# Minibinder variants against the chemotaxis protein CheW

This site on bacterial CheW posed a mixed chemical problem: its strands offered nonpolar side chains and backbone hydrogen-bonding groups, with both acidic and basic residues nearby. A binder had to cover the former without stranding the charges.

Target sequence: MANEEKEAGSREEQLVVFQLAEQTYGIGIASVYEIIRMETITRVPRTPDFVEGVINLRGKIIPVIDLCKRFNLEVSERTGASRIIIVDVGGNTIGMIVDAVSEVLRVPADSIEPPPPMIHGISAAYLRGIAILDSRLIILLNLDKILYEQEKSELNGFVLETA

Starting binder, 79 residues: QYFIDELYEKKEKLGEAKDNGNEEEVLKLLYEIYKLLKKKNFSLSRPDKKGKFYYKVGGDLFFYTISEEIFEKFEKLIQ

Predicted structure:
Amino acid sequence: MANEEKEAGSREEQLVVFQLAEQTYGIGIASVYEIIRMETITRVPRTPDFVEGVINLRGKIIPVIDLCKRFNLEVSERTGASRIIIVDVGGNTIGMIVDAVSEVLRVPADSIEPPPPMIHGISAAYLRGIAILDSRLIILLNLDKILYEQEKSELNGFVLETA
Amino acid sequence: QYFIDELYEKKEKLGEAKDNGNEEEVLKLLYEIYKLLKKKNFSLSRPDKKGKFYYKVGGDLFFYTISEEIFEKFEKLIQ
Repeated sequence: MANEEKEAGSREEQLVVFQLAEQTYGIGIASVYEIIRMETITRVPRTPDFVEGVINLRGKIIPVIDLCKRFNLEVSERTGASRIIIVDVGGNTIGMIVDAVSEVLRVPADSIEPPPPMIHGISAAYLRGIAILDSRLIILLNLDKILYEQEKSELNGFVLETA
Repeated sequence: QYFIDELYEKKEKLGEAKDNGNEEEVLKLLYEIYKLLKKKNFSLSRPDKKGKFYYKVGGDLFFYTISEEIFEKFEKLIQ
């Protein structure tokens, strides 16, 4: 296999790869601060359905969202494989509940294709692209687009309200 | 399973030390994790983005973010 003789002229993307409703997703590694096991989530009243509540991570109150609910995907029962990925979204720290976290994967940047208008019921507006690697389809999320600006403000308000 | 539990315990302590600004304790815990992994023939992975470390043990992906200053000191300790 030709190892990237174009590495000087081309880039690789490093992705944290995770599962939602039996589909494979990826997010850029630079946005990930930490991956934790499921913790007790304190519900916050009057929040959208996809907002599960907040967690207390070492004294810091972090809002947690359920991506299956955000994307109107089939919500499966949480298992011992379920994780919370702590990420930065527009300068806000949030937790994202996922069904499992698989790996850190390197993909060639030029293997990332524009997303179709919709894939698995998810609008391209939430996506950065798709990648096919070793016959695997990886749906790349655009973290800056998974929440509208009003939702980001509301999440920050929930943190202040519960702190 | 006790090995994985020990890794999670050290991860929690590392997070506490980081949040308290205890740089020397962060370094100590990173080195302890490194030694535990090496002793069990697991590899600590350092991606191109400095200050991020990860490893996979028993199906669990452990993922850390630390400051560049601590990252640089840790690299010197293990070279």

All structures and changes in binding here were predicted, not measured. Every replacement was in the binder, and each variant was compared with the working design, the best one up to that point.

## Lysine 49 to arginine, tyrosine 64 to histidine

The model suggested that these replacements left affinity about where it was, so neither was kept. The binder's Arg49 rested against CheW's Ala30, which lysine had only grazed, and histidine brushed the target's Tyr33 as tyrosine had. Both positions seemed peripheral.

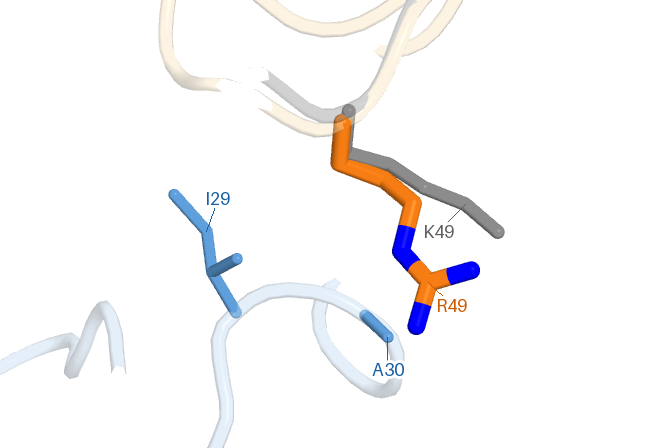
Lysine 49 to arginine near CheW's Ile29 and Ala30, with the old side chain gray, the new one orange and target residues blue. Only one of the repeated predictions is pictured each time, with dashes for its possible hydrogen bonds; the description keeps to bonds found in a majority of the models.

## Lysine 11 to valine, aspartate 19 to leucine, lysine 52 to asparagine, lysine 56 to alanine

This variant's predicted affinity decreased sharply, and no reliable complex emerged. The binder's Lys11 and Asp19 had formed salt bridges with CheW's Glu34 and Arg58, while its Lys52 and Lys56 had hydrogen-bonded to target backbone. Removing so many polar anchors probably explained the loss.

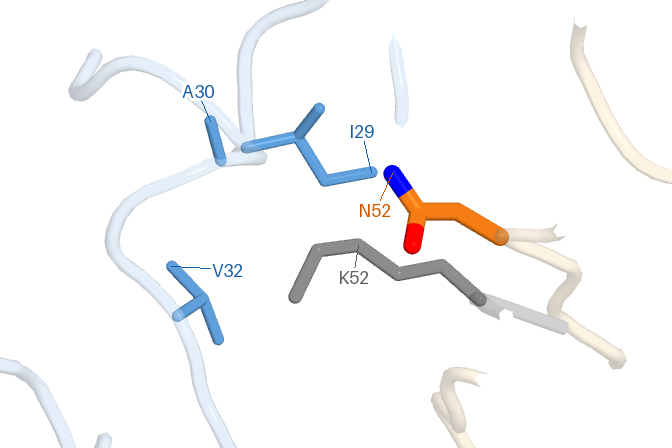
Lysine 52 to asparagine beside CheW's Ile29, Ala30 and Val32.

## Proline 47 to serine, aspartate 48 to arginine

Taken together, these appeared to favor binding in the model, and both entered the working design. In this binder loop, serine traded proline's packing on CheW's Ile29 for a hydrogen bond to its Gln14. Arginine made no lasting contact, whereas aspartate had bonded to target Gln14 and Arg106. New packing by the binder's Lys50 and Tyr54 may have compensated.

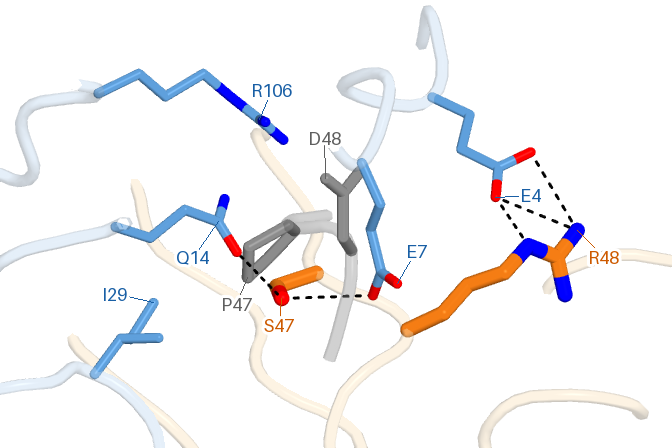
Proline 47 to serine and aspartate 48 to arginine near CheW's Gln14, Ile29 and Arg106.

## Aspartate 19 to glutamate, serine 47 to glycine, lysine 49 to proline, leucine 61 to valine

I'd call this set a predicted winner, and all four were carried forward. The longer Glu19 lay against CheW's Arg58 and Lys60, keeping a salt bridge only to the latter. Valine retained target Val101 and Glu103 but lost Ile35.

Gly47 gave up serine's hydrogen bond, yet Pro49 reached CheW's Ala30, and the backbone of the binder's Arg46 and Arg48 bonded to target Arg106 and Gln14, respectively. Flexible glycine and rigid proline may have reshaped the loop to fit.

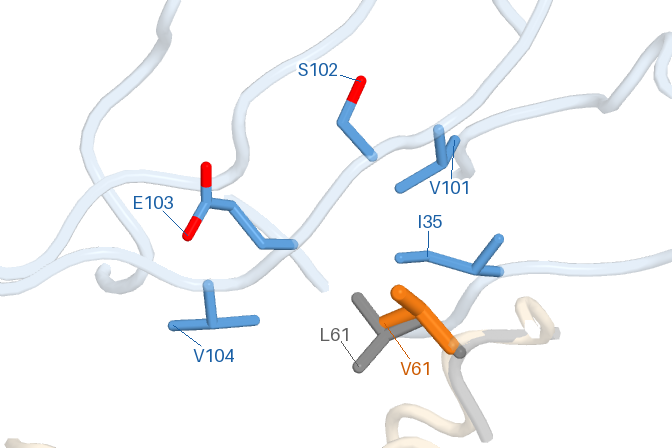
Leucine 61 to valine among CheW's Ile35, Val101 and Glu103.

## Glutamate 19 to alanine, glycine 47 to alanine, arginine 48 to histidine, lysine 52 to leucine

For this variant, the computed result was a large loss in binding relative to the working design. Ala19 no longer reached CheW's Arg58 or Lys60. Leu52 only skimmed target Ile29, where lysine had covered Ile29 and Ala30 and bonded to the Val32 backbone. These losses seemed likelier causes than Ala47 and His48, which preserved their predecessors' contacts.

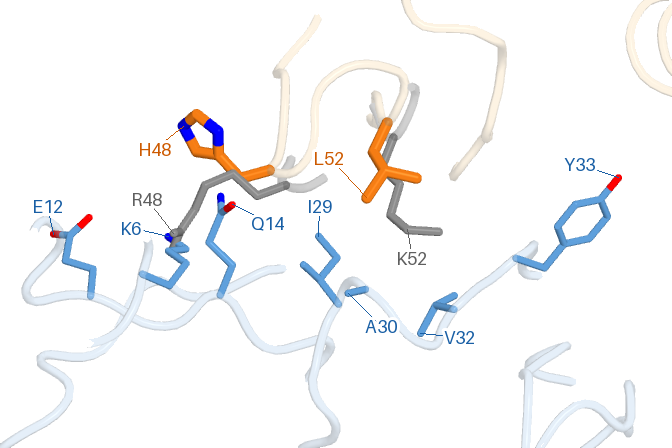
Arginine 48 to histidine and lysine 52 to leucine near CheW's Gln14, Ile29 and Val32.

## Tyrosine 8 to phenylalanine, glutamate 12 to arginine, tyrosine 54 to tryptophan, threonine 65 to aspartate

Applied to this binder, the combination was predicted to be highly detrimental. The binder shifted, and its residue 8 moved from CheW's Arg37 to Ile35. Arg12 put a positive charge where glutamate had paired with target Arg58. Trp54 and Asp65 lost steady contact, including threonine's hydrogen bonds along CheW's Val32 and Tyr33.

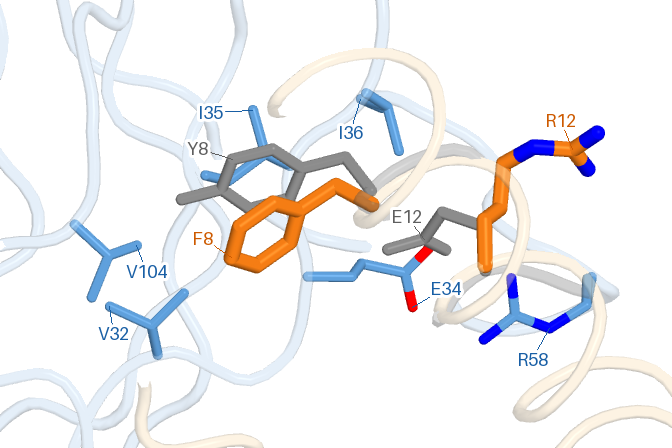
Tyrosine 8 to phenylalanine and glutamate 12 to arginine near CheW's Ile35 and Arg58, with the old binder laid onto the new pose.

## Glutamate 12 to asparagine, phenylalanine 63 to aspartate

The model suggested that this pair left affinity far lower, with no credible binding arrangement. The binder's Phe63 had covered CheW's Val16, Ile29, Val32, Tyr33 and Ile35, a nonpolar patch where a carboxylate would be costly to bury. Neutral Asn12 also could not keep the salt bridge to target Arg58.

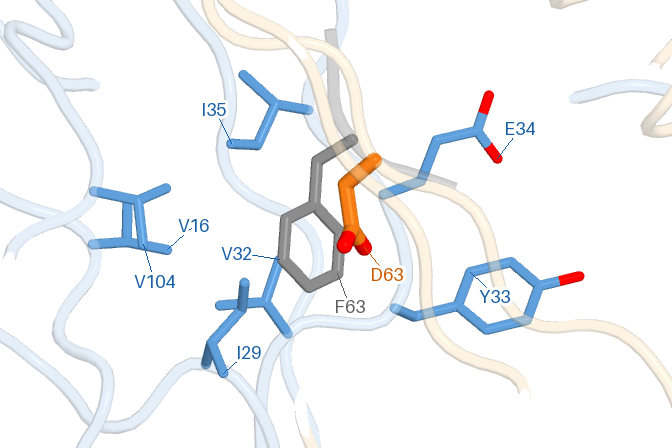
Phenylalanine 63 to aspartate among CheW's Val16, Ile29, Val32 and Ile35.

## Glutamate 16 to glutamine, lysine 50 to proline, glutamate 69 to lysine, phenylalanine 71 to alanine

The variant's predicted affinity increased, and it became the working design. Gln16 grazed CheW's Arg58 just as glutamate had, and the other three positions made no stable target contact before or after. The binder's Tyr54 even lost a hydrogen bond to target Gln14. The contacts did not explain the gain.

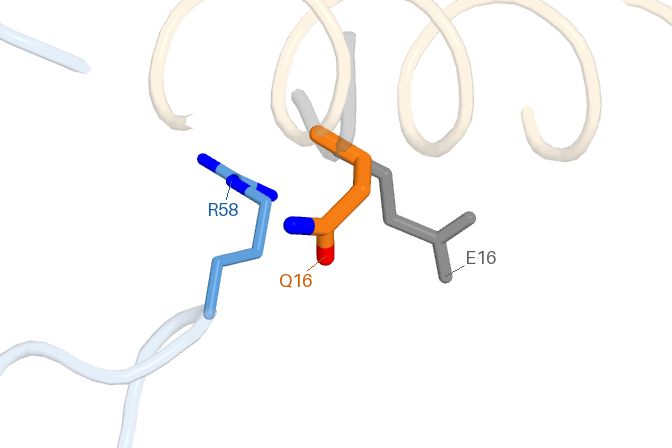
Glutamate 16 to glutamine beside CheW's Arg58.

## Glutamine 16 to glutamate, arginine 48 to serine, proline 49 to threonine, valine 61 to phenylalanine

As a group, these appeared to disfavor binding in the model and were dropped. Glu16 settled against CheW's Arg58, Thr49 kept its Ala30, and Phe61 added its Ile35 and Ser102. Ser48 added a bond to target Gln14 but lacked the bonds arginine by then made to target Gly9 and Glu12. The binder's Arg46 also released CheW's Arg106. Extra packing seemingly did not suffice.

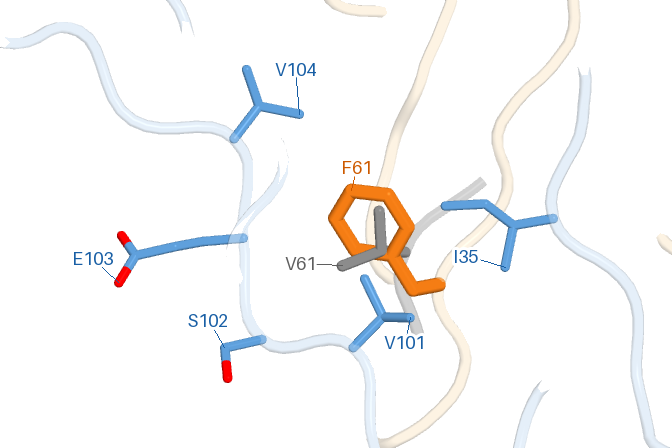
Valine 61 to phenylalanine near CheW's Ile35, Val101, Ser102 and Glu103.

## Valine 61 to methionine, phenylalanine 63 to asparagine

I'd call this pair a heavy predicted loser. Methionine extended to CheW's Ile35 and Val104, but small, polar Asn63 retained only Ile35 from the ring's broad patch. Backbone pairing from the binder's residues 63 and 65 to the target strand also disappeared, suggesting that the ring had helped hold the strands together.

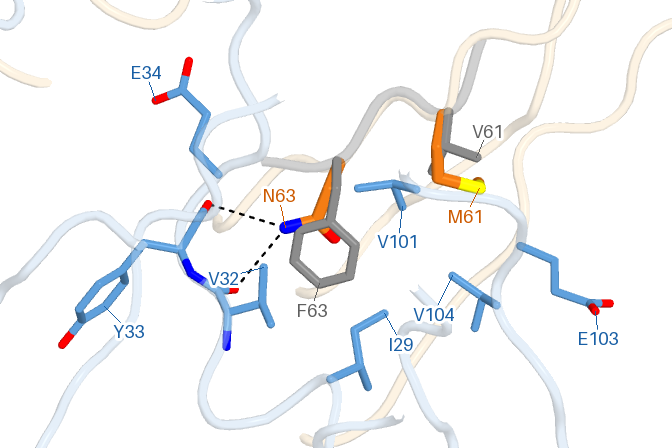
Valine 61 to methionine and phenylalanine 63 to asparagine near CheW's Ile29, Val32, Val101 and Val104.

## Tyrosine 8 to threonine, glycine 47 to aspartate, aspartate 60 to asparagine, valine 61 to aspartate

Modelled binding fell far below that of the working design, and the binder found no dependable placement. Its Tyr8 had leaned on CheW's Arg37, and its Asp60 had paired with Arg83. Asp61 introduced a charge where valine had met target Val101 and Glu103, plausibly repelling the latter.

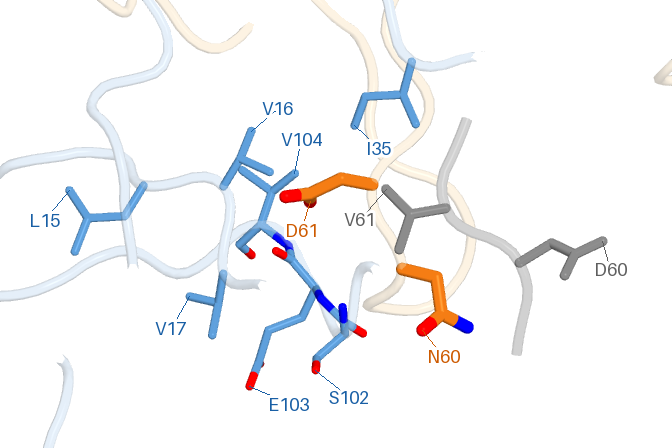
Aspartate 60 to asparagine and valine 61 to aspartate near CheW's Ile35 and Glu103, with the variant laid onto the earlier pose.

## Glycine 47 to alanine, arginine 48 to serine

These replacements were predicted to be roughly neutral and were not adopted. Alanine's methyl group settled on CheW's Ile29. Serine lost arginine's bonds to target Gly9 and Glu12 but kept the backbone bond to Gln14. The arginine side chain thus looked dispensable, at least alongside Ala47.

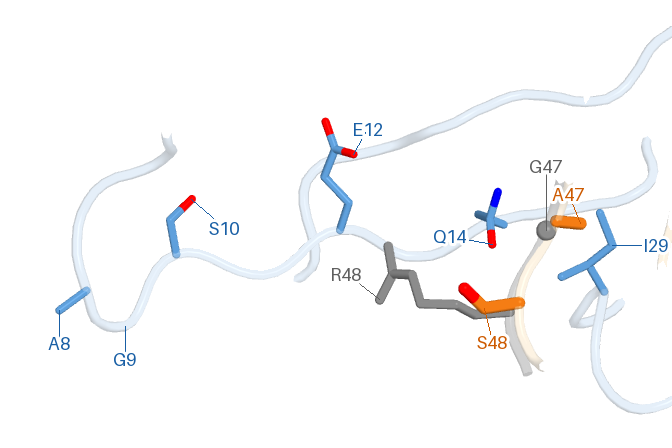
Glycine 47 to alanine and arginine 48 to serine near CheW's Glu12, Gln14 and Ile29.

## Tyrosine 54 to tryptophan, lysine 56 to tyrosine

The model suggested that these strand replacements lowered affinity. Trp54 spread from CheW's Val104 onto Ile29 and Arg106. Tyr56 exchanged lysine's bond to the target's Ser102 backbone for one to Val104, and lay on Glu103, which the binder's Val61 no longer touched. Crowding was possible, but the contacts gave no clear explanation.

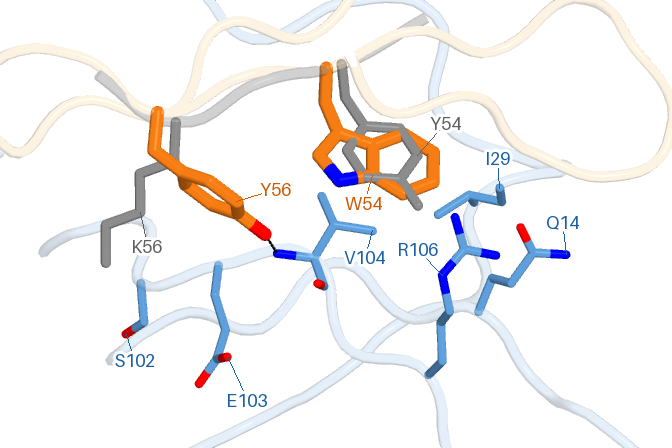
Tyrosine 54 to tryptophan and lysine 56 to tyrosine near CheW's Ser102, Glu103, Val104 and Arg106.

## Lysine 11 to proline, glutamate 19 to glycine, tyrosine 54 to leucine, phenylalanine 63 to lysine

This variant's computed affinity dropped steeply, with no convincing complex. Proline and glycine tend to destabilize helices, and here they also removed salt bridges to CheW's Glu34 and Lys60. Leucine replaced the ring on target Val104, while Lys63 aimed a charge at the nonpolar patch. Any could have contributed.

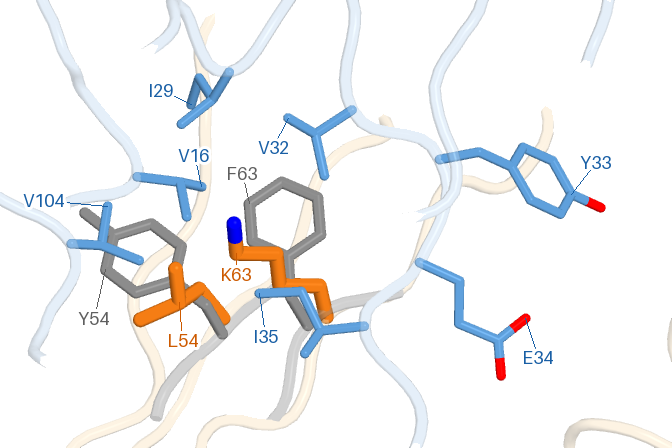
Tyrosine 54 to leucine and phenylalanine 63 to lysine near CheW's Val16, Ile35 and Val104, with the variant laid onto the earlier pose.

## Tyrosine 34 to tryptophan, tyrosine 54 to asparagine, aspartate 60 to isoleucine, tyrosine 64 to isoleucine

Together, these appeared to strongly disfavor modelled binding, and no trustworthy pose resulted. The binder's Tyr34 and Tyr64 had made little or no target contact. Likelier causes were the loss of Tyr54's packing on CheW's Val104 and of Asp60's salt bridge to its Arg83.

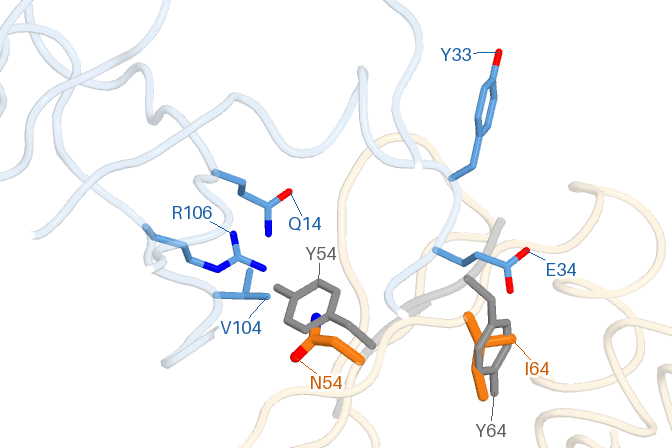
Tyrosine 54 to asparagine and tyrosine 64 to isoleucine near CheW's Tyr33, Val104 and Arg106.

## Glutamate 12 to methionine, arginine 48 to histidine, phenylalanine 63 to tryptophan, tyrosine 64 to leucine

I'd call this set a predicted loser by a wide margin. Met12 lost the salt bridge to CheW's Arg58, His48 kept only the backbone bond to its Gln14, and Leu64 remained marginal. Trp63 still covered the nonpolar patch, but the binder shifted and its residues 63 and 65 lost their backbone pairing with the target. The larger ring may have pried the strands apart.

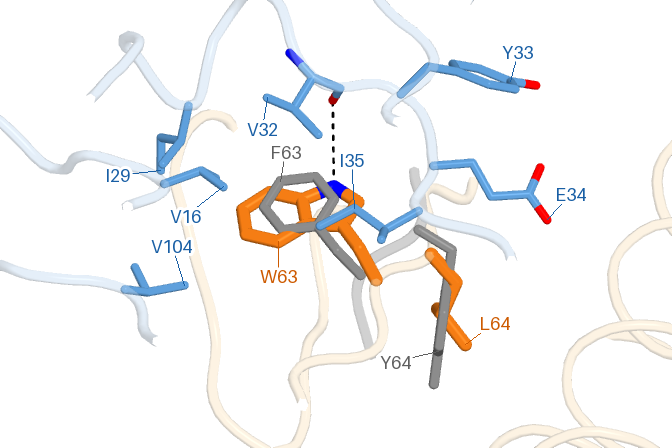
Phenylalanine 63 to tryptophan and tyrosine 64 to leucine near CheW's Val16, Val32, Tyr33 and Ile35.

## The final design and the site's preferences

The best design carried Gln16, Glu19, Gly47, Arg48, Pro49, Pro50, Val61, Lys69 and Ala71. Its interface was confidently modelled, and its predicted binding far exceeded that of the starting binder.

Final sequence: QYFIDELYEKKEKLGQAKENGNEEEVLKLLYEIYKLLKKKNFSLSRGRPPGKFYYKVGGDVFFYTISEKIAEKFEKLIQ

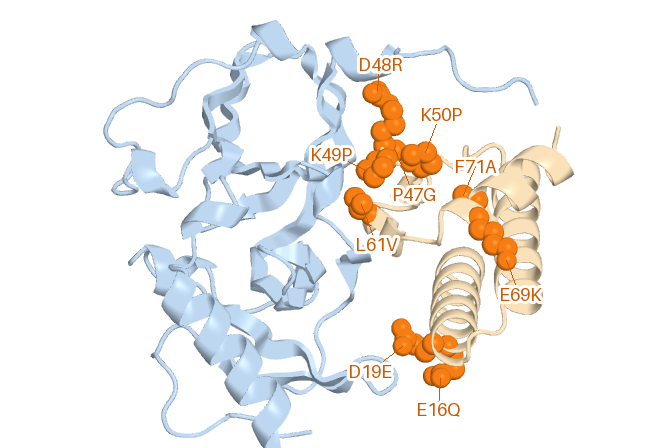
The final complex, with CheW pale blue, the binder pale orange and side chains that differ from the start as orange spheres.

Because replacements always came in groups, preferences at single positions remained inferences. The predictions favored a binder strand paired with CheW's Tyr33 and Ile35 through Thr65 and Phe63, with the phenyl ring on the nonpolar patch. Beside it, they favored compact, nonpolar Val61, Tyr54 on target Val104, and Lys52 and Lys56 reaching target backbone. The binder loop at 46 to 49 did well offering backbone bonds to CheW's Gln14 and Arg106, and tolerated some side-chain variation.

Around this core, the predictions favored complementary charges: binder Lys11 against target Glu34, and binder Glu12, Glu19 and Asp60 against target Arg58, Lys60 and Arg83. They argued against removing those charges, putting polar or charged side chains at binder positions 61 and 63, or adding bulk at 54, 61 or 63 merely to touch more of the target.